# Minibinder design against a bacterial YCII-related domain-containing protein

Target sequence: MFVLILKYVASIEKIDELIPAHRQFLDKYYLRNKFICSGAQVPRTGGIILCNANDKEEVKQIIAEDPFYIFKVAKYDILEFIPSKYAPDFESFI

Starting binder: MSLEERIEELQAELDALLAILDRARENGEDIDEEEVFRQGVPVYNALMRAKRELARLNGEDDADANQ

All structures and binding outcomes described here were computed rather than measured.

## Trial 1: L14F, L18A and N45Q

L14F, L18A and N45Q were predicted to weaken binding, and the variant could not be placed reliably. In the starting binder, Leu14 rested on target Phe71, Leu18 covered target Ile70 and Phe71, and Asn45 only grazed target Ala21. Enlarging one leucine while shortening the other may have spoiled the fit to this hydrophobic patch.

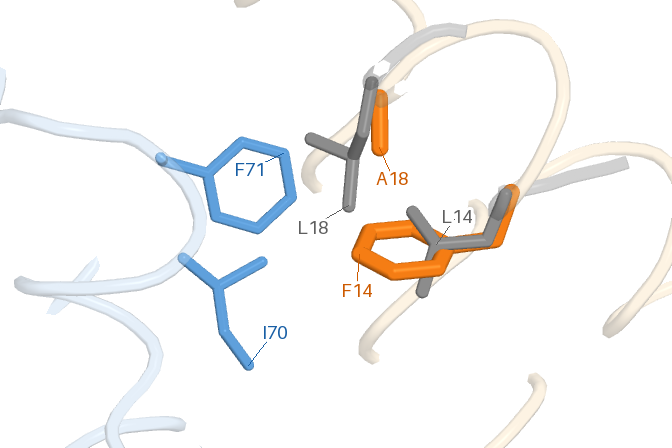
L14F and L18A beside target Ile70 and Phe71, with old side chains in gray, new ones in orange and target residues in blue. Only one of the repeated predictions is pictured each time, with dashes for its possible hydrogen bonds; only those that persist from model to model count as bonds in the text.

## Trial 2: L18A, D64S and Q67N

Combining L18A, D64S and Q67N also weakened predicted binding, leaving the pose uncertain. Alanine offers little of leucine's reach toward target Ile70 and Phe71, and serine lacks the charge that paired binder Asp64 with target Lys28. Either loss could have mattered. Binder Gln67 had only brushed target Arg32.

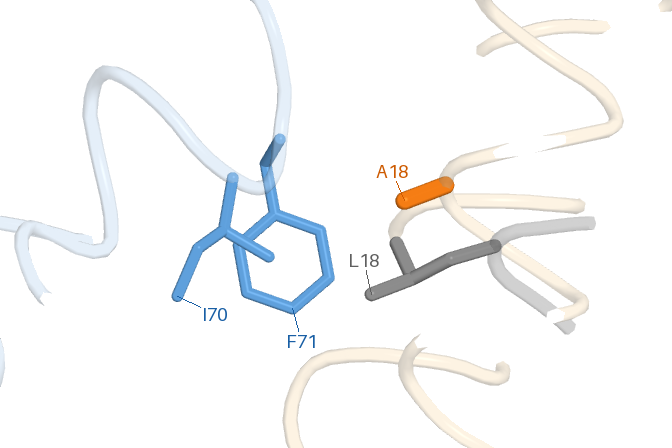
L18A next to target Ile70 and Phe71.

## Trial 3: A65D and N66D

A65D and N66D left predicted binding about the same. Ala65 and Asn66, in the binder's tail, had lightly touched target Lys28 and Arg32. Despite their complementary charge, neither aspartate formed a lasting contact, and the starting design remained the current lead.

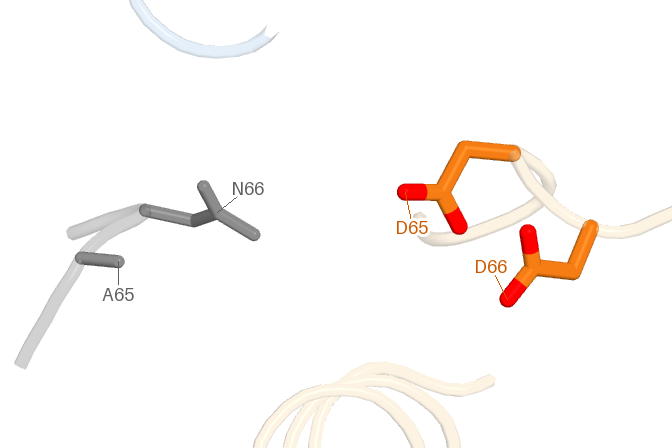
N66D and A65D, with the old binder laid onto the new pose and no target residue close enough to draw.

## Trial 4: A16S and D64Y

A16S with D64Y was predicted to strengthen binding, and both were carried forward. Binder Asp64 had formed a salt bridge with target Lys28 but sat near the like charge of target Glu65. Neutral Tyr64 hydrogen-bonded to Lys28 and lay against it, plausibly keeping an attraction without the repulsion. Binder Ala63 and Gln67 also settled onto target Leu31 and Gln24, respectively. Binder position 16, in the first helix, had no stable contact in either form.

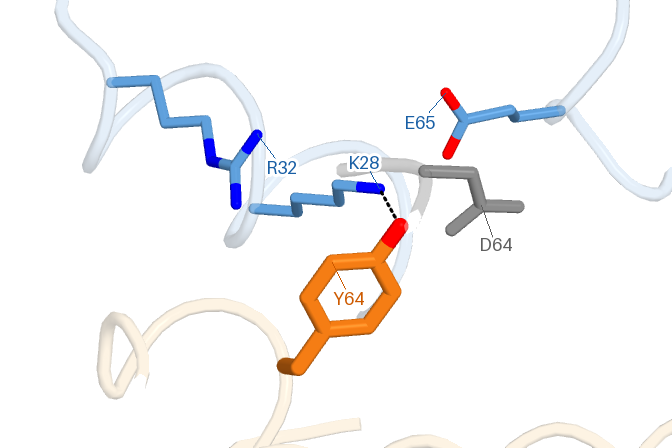
D64Y with target Lys28, Arg32 and Glu65, the old binder laid onto the new pose.

## Trial 5: L18W and Q67S

Predicted binding weakened greatly with L18W and Q67S, and no dependable pose emerged. Tryptophan may have been too bulky for the space binder Leu18 filled against target Ile70 and Phe71. Serine also shortened binder Gln67, which had leaned on target Gln24 and hydrogen-bonded to its backbone.

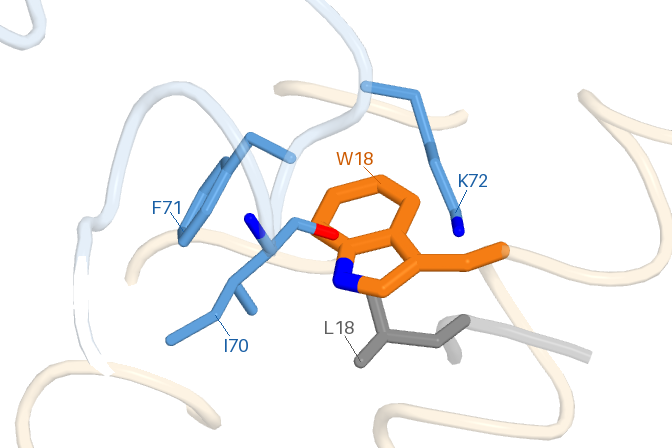
L18W near target Ile70, Phe71 and Lys72.

## Trial 6: R25Y, G40L and Y44I

R25Y, G40L and Y44I were predicted to weaken binding sharply, with the binder's position unresolved. Binder Arg25 had lain along target Lys72 and hydrogen-bonded to its backbone, while Tyr44 had spanned target Ala21, Pro67, Ile70 and Phe71. Isoleucine probably could not cover that surface, and leucine may have crowded target Phe71, which binder Gly40 had just touched.

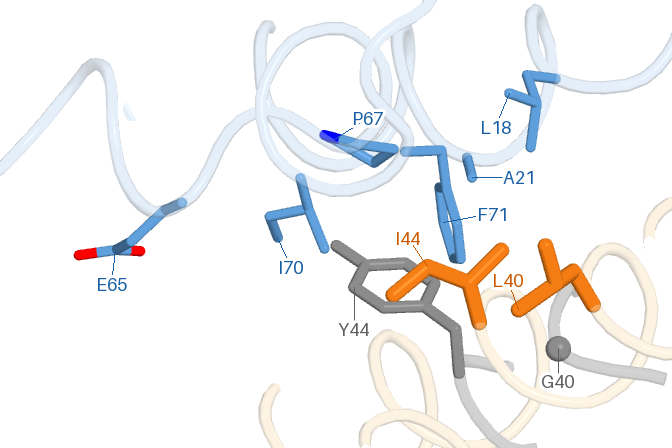
Y44I and G40L among target Leu18, Ala21, Pro67, Ile70 and Phe71.

## Trial 7: E35K, Q39R and N66D

E35K, Q39R and N66D strengthened predicted binding and joined the current lead. None of the new side chains held a target contact. Binder Asn66 had skimmed target Leu31, and binder Gln67 now left target Gln24. The contacts did not explain the gain, though the added positive charge on the binder's second helix may have acted indirectly.

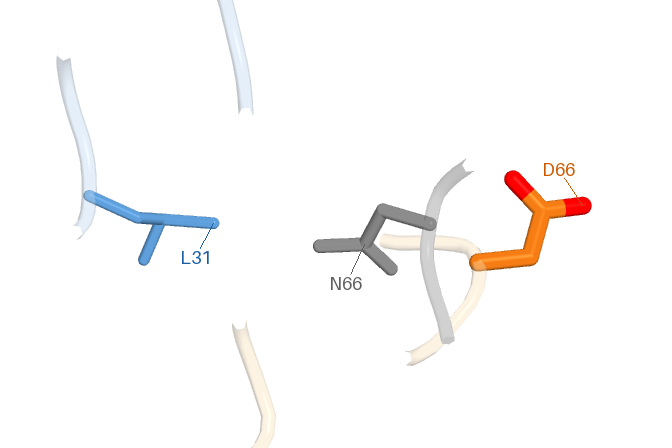
N66D beside target Leu31.

## Trial 8: F37I, D62M and Q67I

With F37I, D62M and Q67I, binding was predicted to weaken. Binder Phe37 had covered target Lys14, Glu17, Leu18 and Phe71, whereas the smaller isoleucine reached only Lys14 and Leu18. Binder Val41 also lost target Leu18, binder Arg25 came off target Lys72, and the salt bridge to target Lys14 passed from binder Glu34 to Glu33. In the tail, Ile67 met target Leu31 and Met62 grazed target Arg32, apparently too little to compensate.

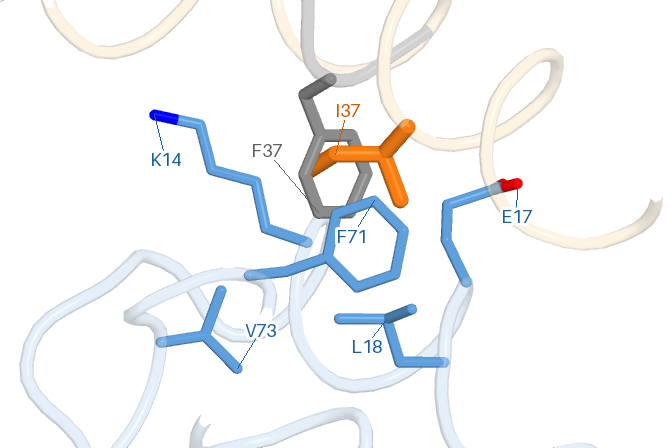
F37I against target Lys14, Glu17, Leu18, Phe71 and Val73.

## Trial 9: D30P, P42A and E60I

D30P, P42A and E60I were predicted to strengthen binding greatly, and all were kept. None of these binder positions contacted the target steadily before or after. Replacing Pro42 may have regularized the second helix, since proline breaks helical hydrogen bonding, while Pro30 may have stiffened the preceding loop. Their effects were not separated from that of Ile60.

Elsewhere, binder Phe37 gained target Val73, Glu33 replaced Glu34 as the partner of target Lys14, and the backbone of binder Ala63 hydrogen-bonded to target Arg32. Binder Tyr44 slipped off target Ile70.

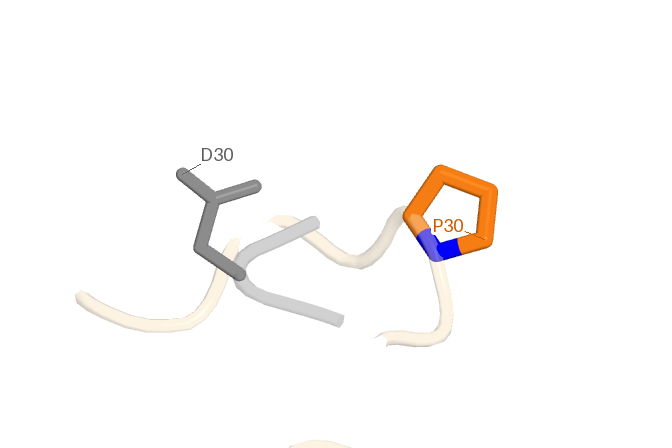
D30P, with the old binder laid onto the new pose and no target residue within drawing range.

## Trial 10: F37E and Y44W

F37E plus Y44W caused a large drop in predicted binding, and the complex could not be modelled with confidence. Glutamate put a negative charge where binder Phe37 had met target Leu18, Phe71, Val73 and the acidic Glu17, a likely mismatch. Tryptophan may also have overfilled binder Tyr44's place against target Ala21, Pro67 and Phe71.

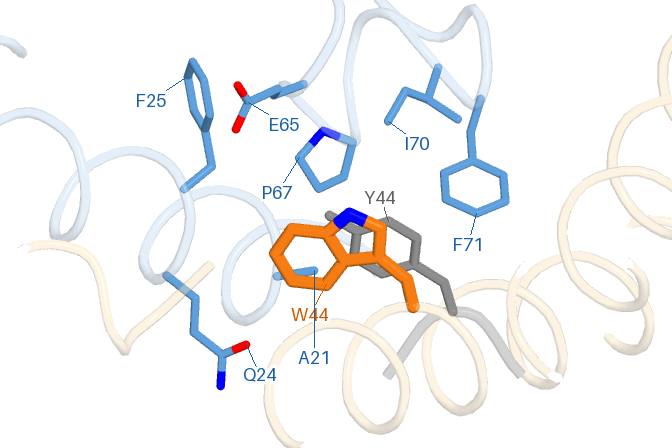
Y44W near target Ala21, Gln24, Pro67, Ile70 and Phe71.

## Trial 11: R38Y and Q67D

R38Y and Q67D made little difference to predicted binding and were not adopted. Binder Arg38's salt bridge to target Glu17 gave way to packing by tyrosine, joined by binder Val41. Binder Asp67 paired with target Lys28 and Arg32, which glutamine had not done, but lay near target Glu65. Meanwhile, binder Asp66 and Glu33 lost their bridges to target Lys28 and Lys14, so gains and losses may have cancelled.

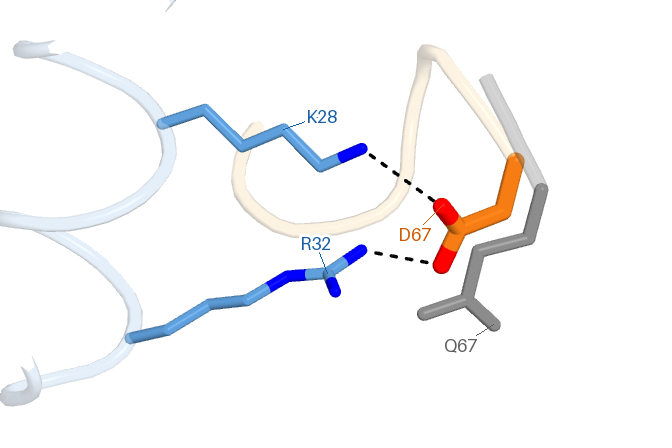
Q67D with target Lys28 and Arg32.

## Trial 12: R25E, G40N and N45M

Binding was predicted to be much weaker with R25E, G40N and N45M, which gave no trustworthy pose. Glutamate might have seemed a better partner for target Lys72, but binder Arg25 had rested against that lysine despite their shared charge. Losing this packing could have hurt, as could added bulk at binder Gly40 and Asn45, which had grazed target Phe71 and Ala21.

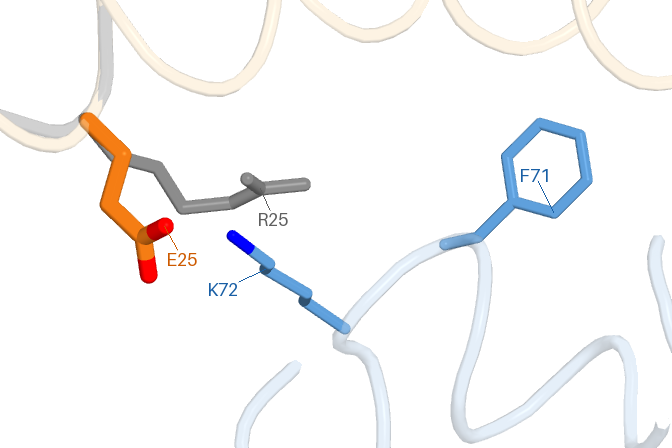
R25E near target Phe71 and Lys72, the variant laid onto the earlier design's pose.

## Trial 13: F37L and R38F

F37L and R38F weakened predicted binding severely and left the placement in doubt. Leucine kept binder position 37 hydrophobic but lacked the broad ring that had stretched from target Lys14 to Val73. Phenylalanine could not reproduce binder Arg38's bridge to target Glu17, although losing that bridge had been tolerated in trial 11.

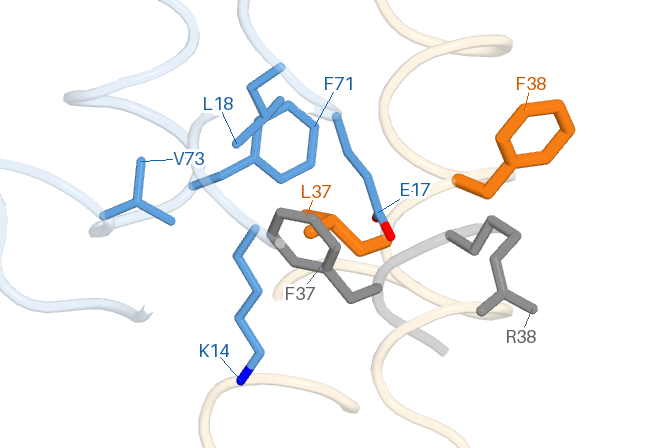
F37L and R38F beside target Lys14, Glu17, Leu18, Phe71 and Val73.

## Trial 14: F37M, Y44V and Q67E

F37M, Y44V and Q67E were predicted to weaken binding greatly, again without a reliable pose. The variant lost both binder rings that had lain on target Phe71, and flexible methionine and short valine were probably poor substitutes. Binder Gln67 had made only slight contact with target Arg32.

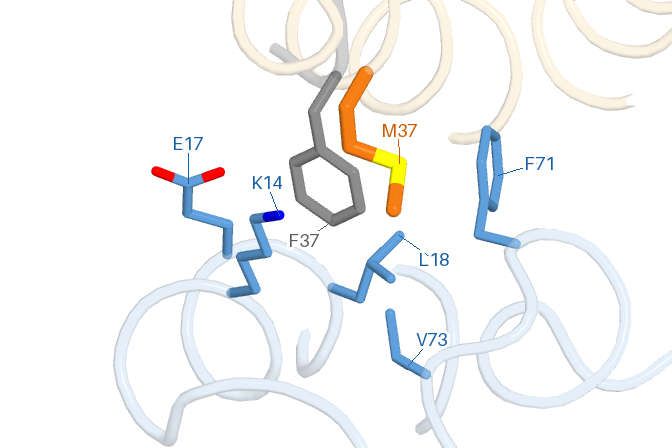
F37M among target Lys14, Glu17, Leu18, Phe71 and Val73.

## Trial 15: L18A, R38L and Y64E

Together, L18A, R38L and Y64E made predicted binding far weaker. Binder Ala18 lost target Phe71 and hardly reached Ile70, Leu38 only brushed target Glu17, and Glu64 gave up tyrosine's packing on target Arg32. Binder Phe37, Val41 and Ala63 also lost target Val73, Phe71 and Leu31, respectively. Although binder Tyr44 regained target Ile70, the interface appeared to have loosened broadly.

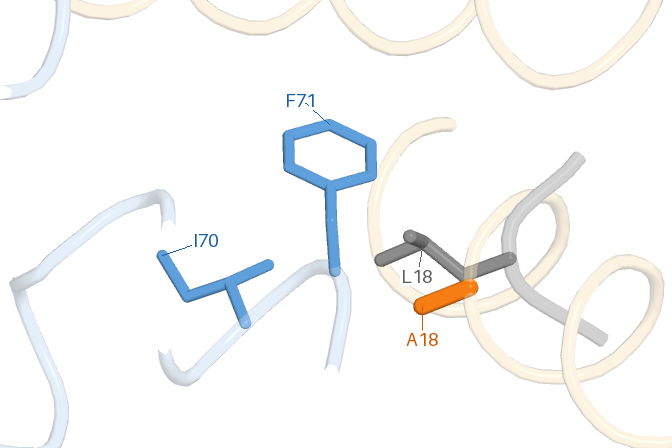
L18A facing target Ile70 and Phe71.

## Trial 16: S16A, A42P and D66N

S16A, A42P and D66N, all returns to starting residues, were predicted to weaken binding markedly. Binder Asp66 had been salt-bridged to target Lys28, whereas asparagine held no contact. Binder positions 16 and 42 stayed off the target, but Phe37 lost target Val73, Ala63 lost its hydrogen bond to target Arg32, and target Lys14 returned from binder Glu33 to Glu34.

This undid the contacts gained in trial 9, consistent with proline distorting the helix, though A42P was not tested alone. Binder Leu21 and Arg25 made new contacts with target Phe71 and Lys72, evidently without making up the loss.

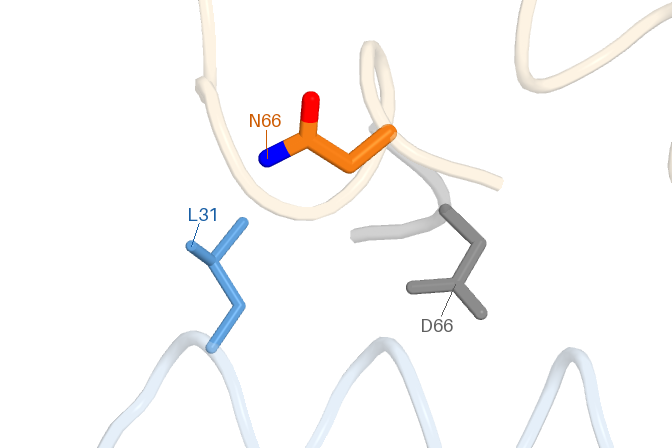
D66N near target Leu31, the old binder laid onto the new pose.

## Trial 17: D61Q and Q67R

Predicted binding was essentially unchanged by D61Q and Q67R, which were not kept. Binder position 61 stayed clear of the target, and Arg67 lost glutamine's faint touch on target Arg32. Binder Ala63 and Tyr64 also let go of target Leu31 and Arg32, suggesting that these tail contacts contributed little.

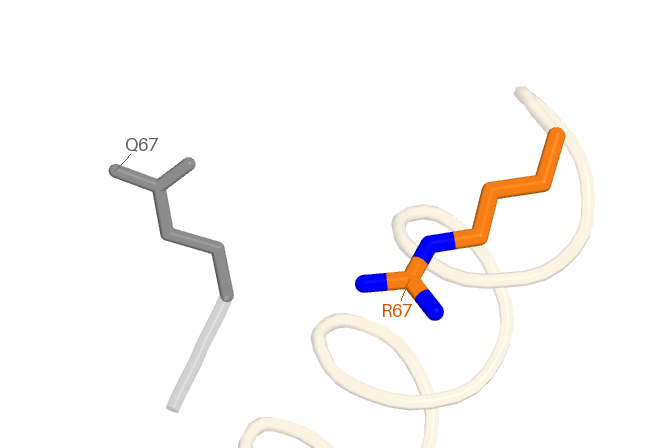
Q67R, with the old binder laid onto the new pose and no target residue near enough to show.

## Trial 18: E33I, F37A and Y44F

E33I, F37A and Y44F were predicted to weaken binding greatly, and no convincing pose was found. Isoleucine could not replace binder Glu33's salt bridge to target Lys14, and alanine removed Phe37's ring from the hydrophobic patch. Y44F removed only a hydroxyl from the binder ring on target Ala21, Pro67 and Phe71, so it may have been the mildest edit.

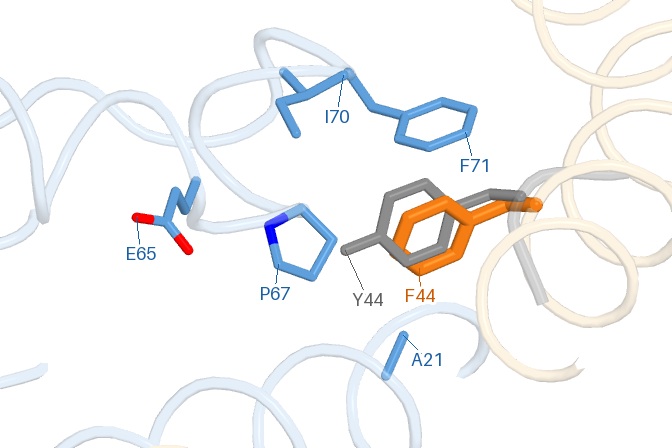
Y44F near target Ala21, Glu65, Pro67, Ile70 and Phe71, the variant laid onto the earlier design's pose.

## The final design

The best design came from trial 9 and carried A16S, D30P, E35K, Q39R, P42A, E60I, D64Y and N66D. It was predicted to bind far more strongly than the start, with a confidently modelled interface.

Final binder: MSLEERIEELQAELDSLLAILDRARENGEPIDEEKVFRRGVAVYNALMRAKRELARLNGIDDAYADQ

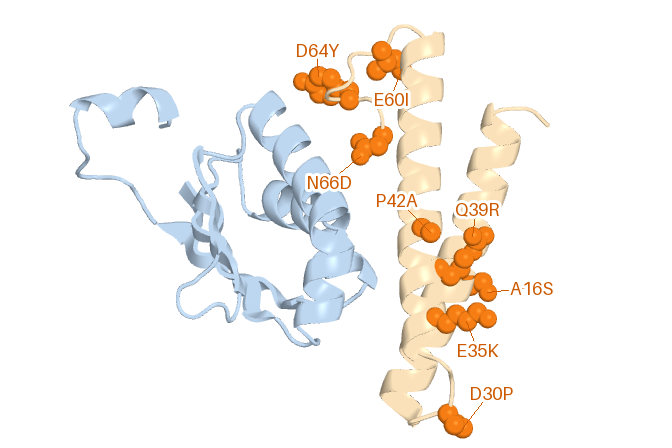
The final complex, with the target in pale blue, the binder in pale orange and side chains that differ from the start as orange spheres.

## What the target wants from a binder

The predictions favored hydrophobic coverage of target Phe71 and its neighbors by binder Leu14, Leu18, Phe37, Val41 and Tyr44. Leucine suited position 18, and aromatic rings suited 37 and 44. Every variant that changed these three positions lost predicted binding, although always alongside other edits.

Around that core, the favored design paired binder Asp22 with target Lys72, Glu33 with target Lys14, Arg38 with target Glu17 and Asp66 with target Lys28, while binder Arg25 lay along Lys72. The tail's contacts with target Leu31 and Arg32 appeared more dispensable.

The predictions argued against shrinking or overfilling the core, placing charge at binder position 37, or crowding Gly40. They favored keeping the starting core and an uninterrupted second helix, with alanine rather than proline at binder position 42.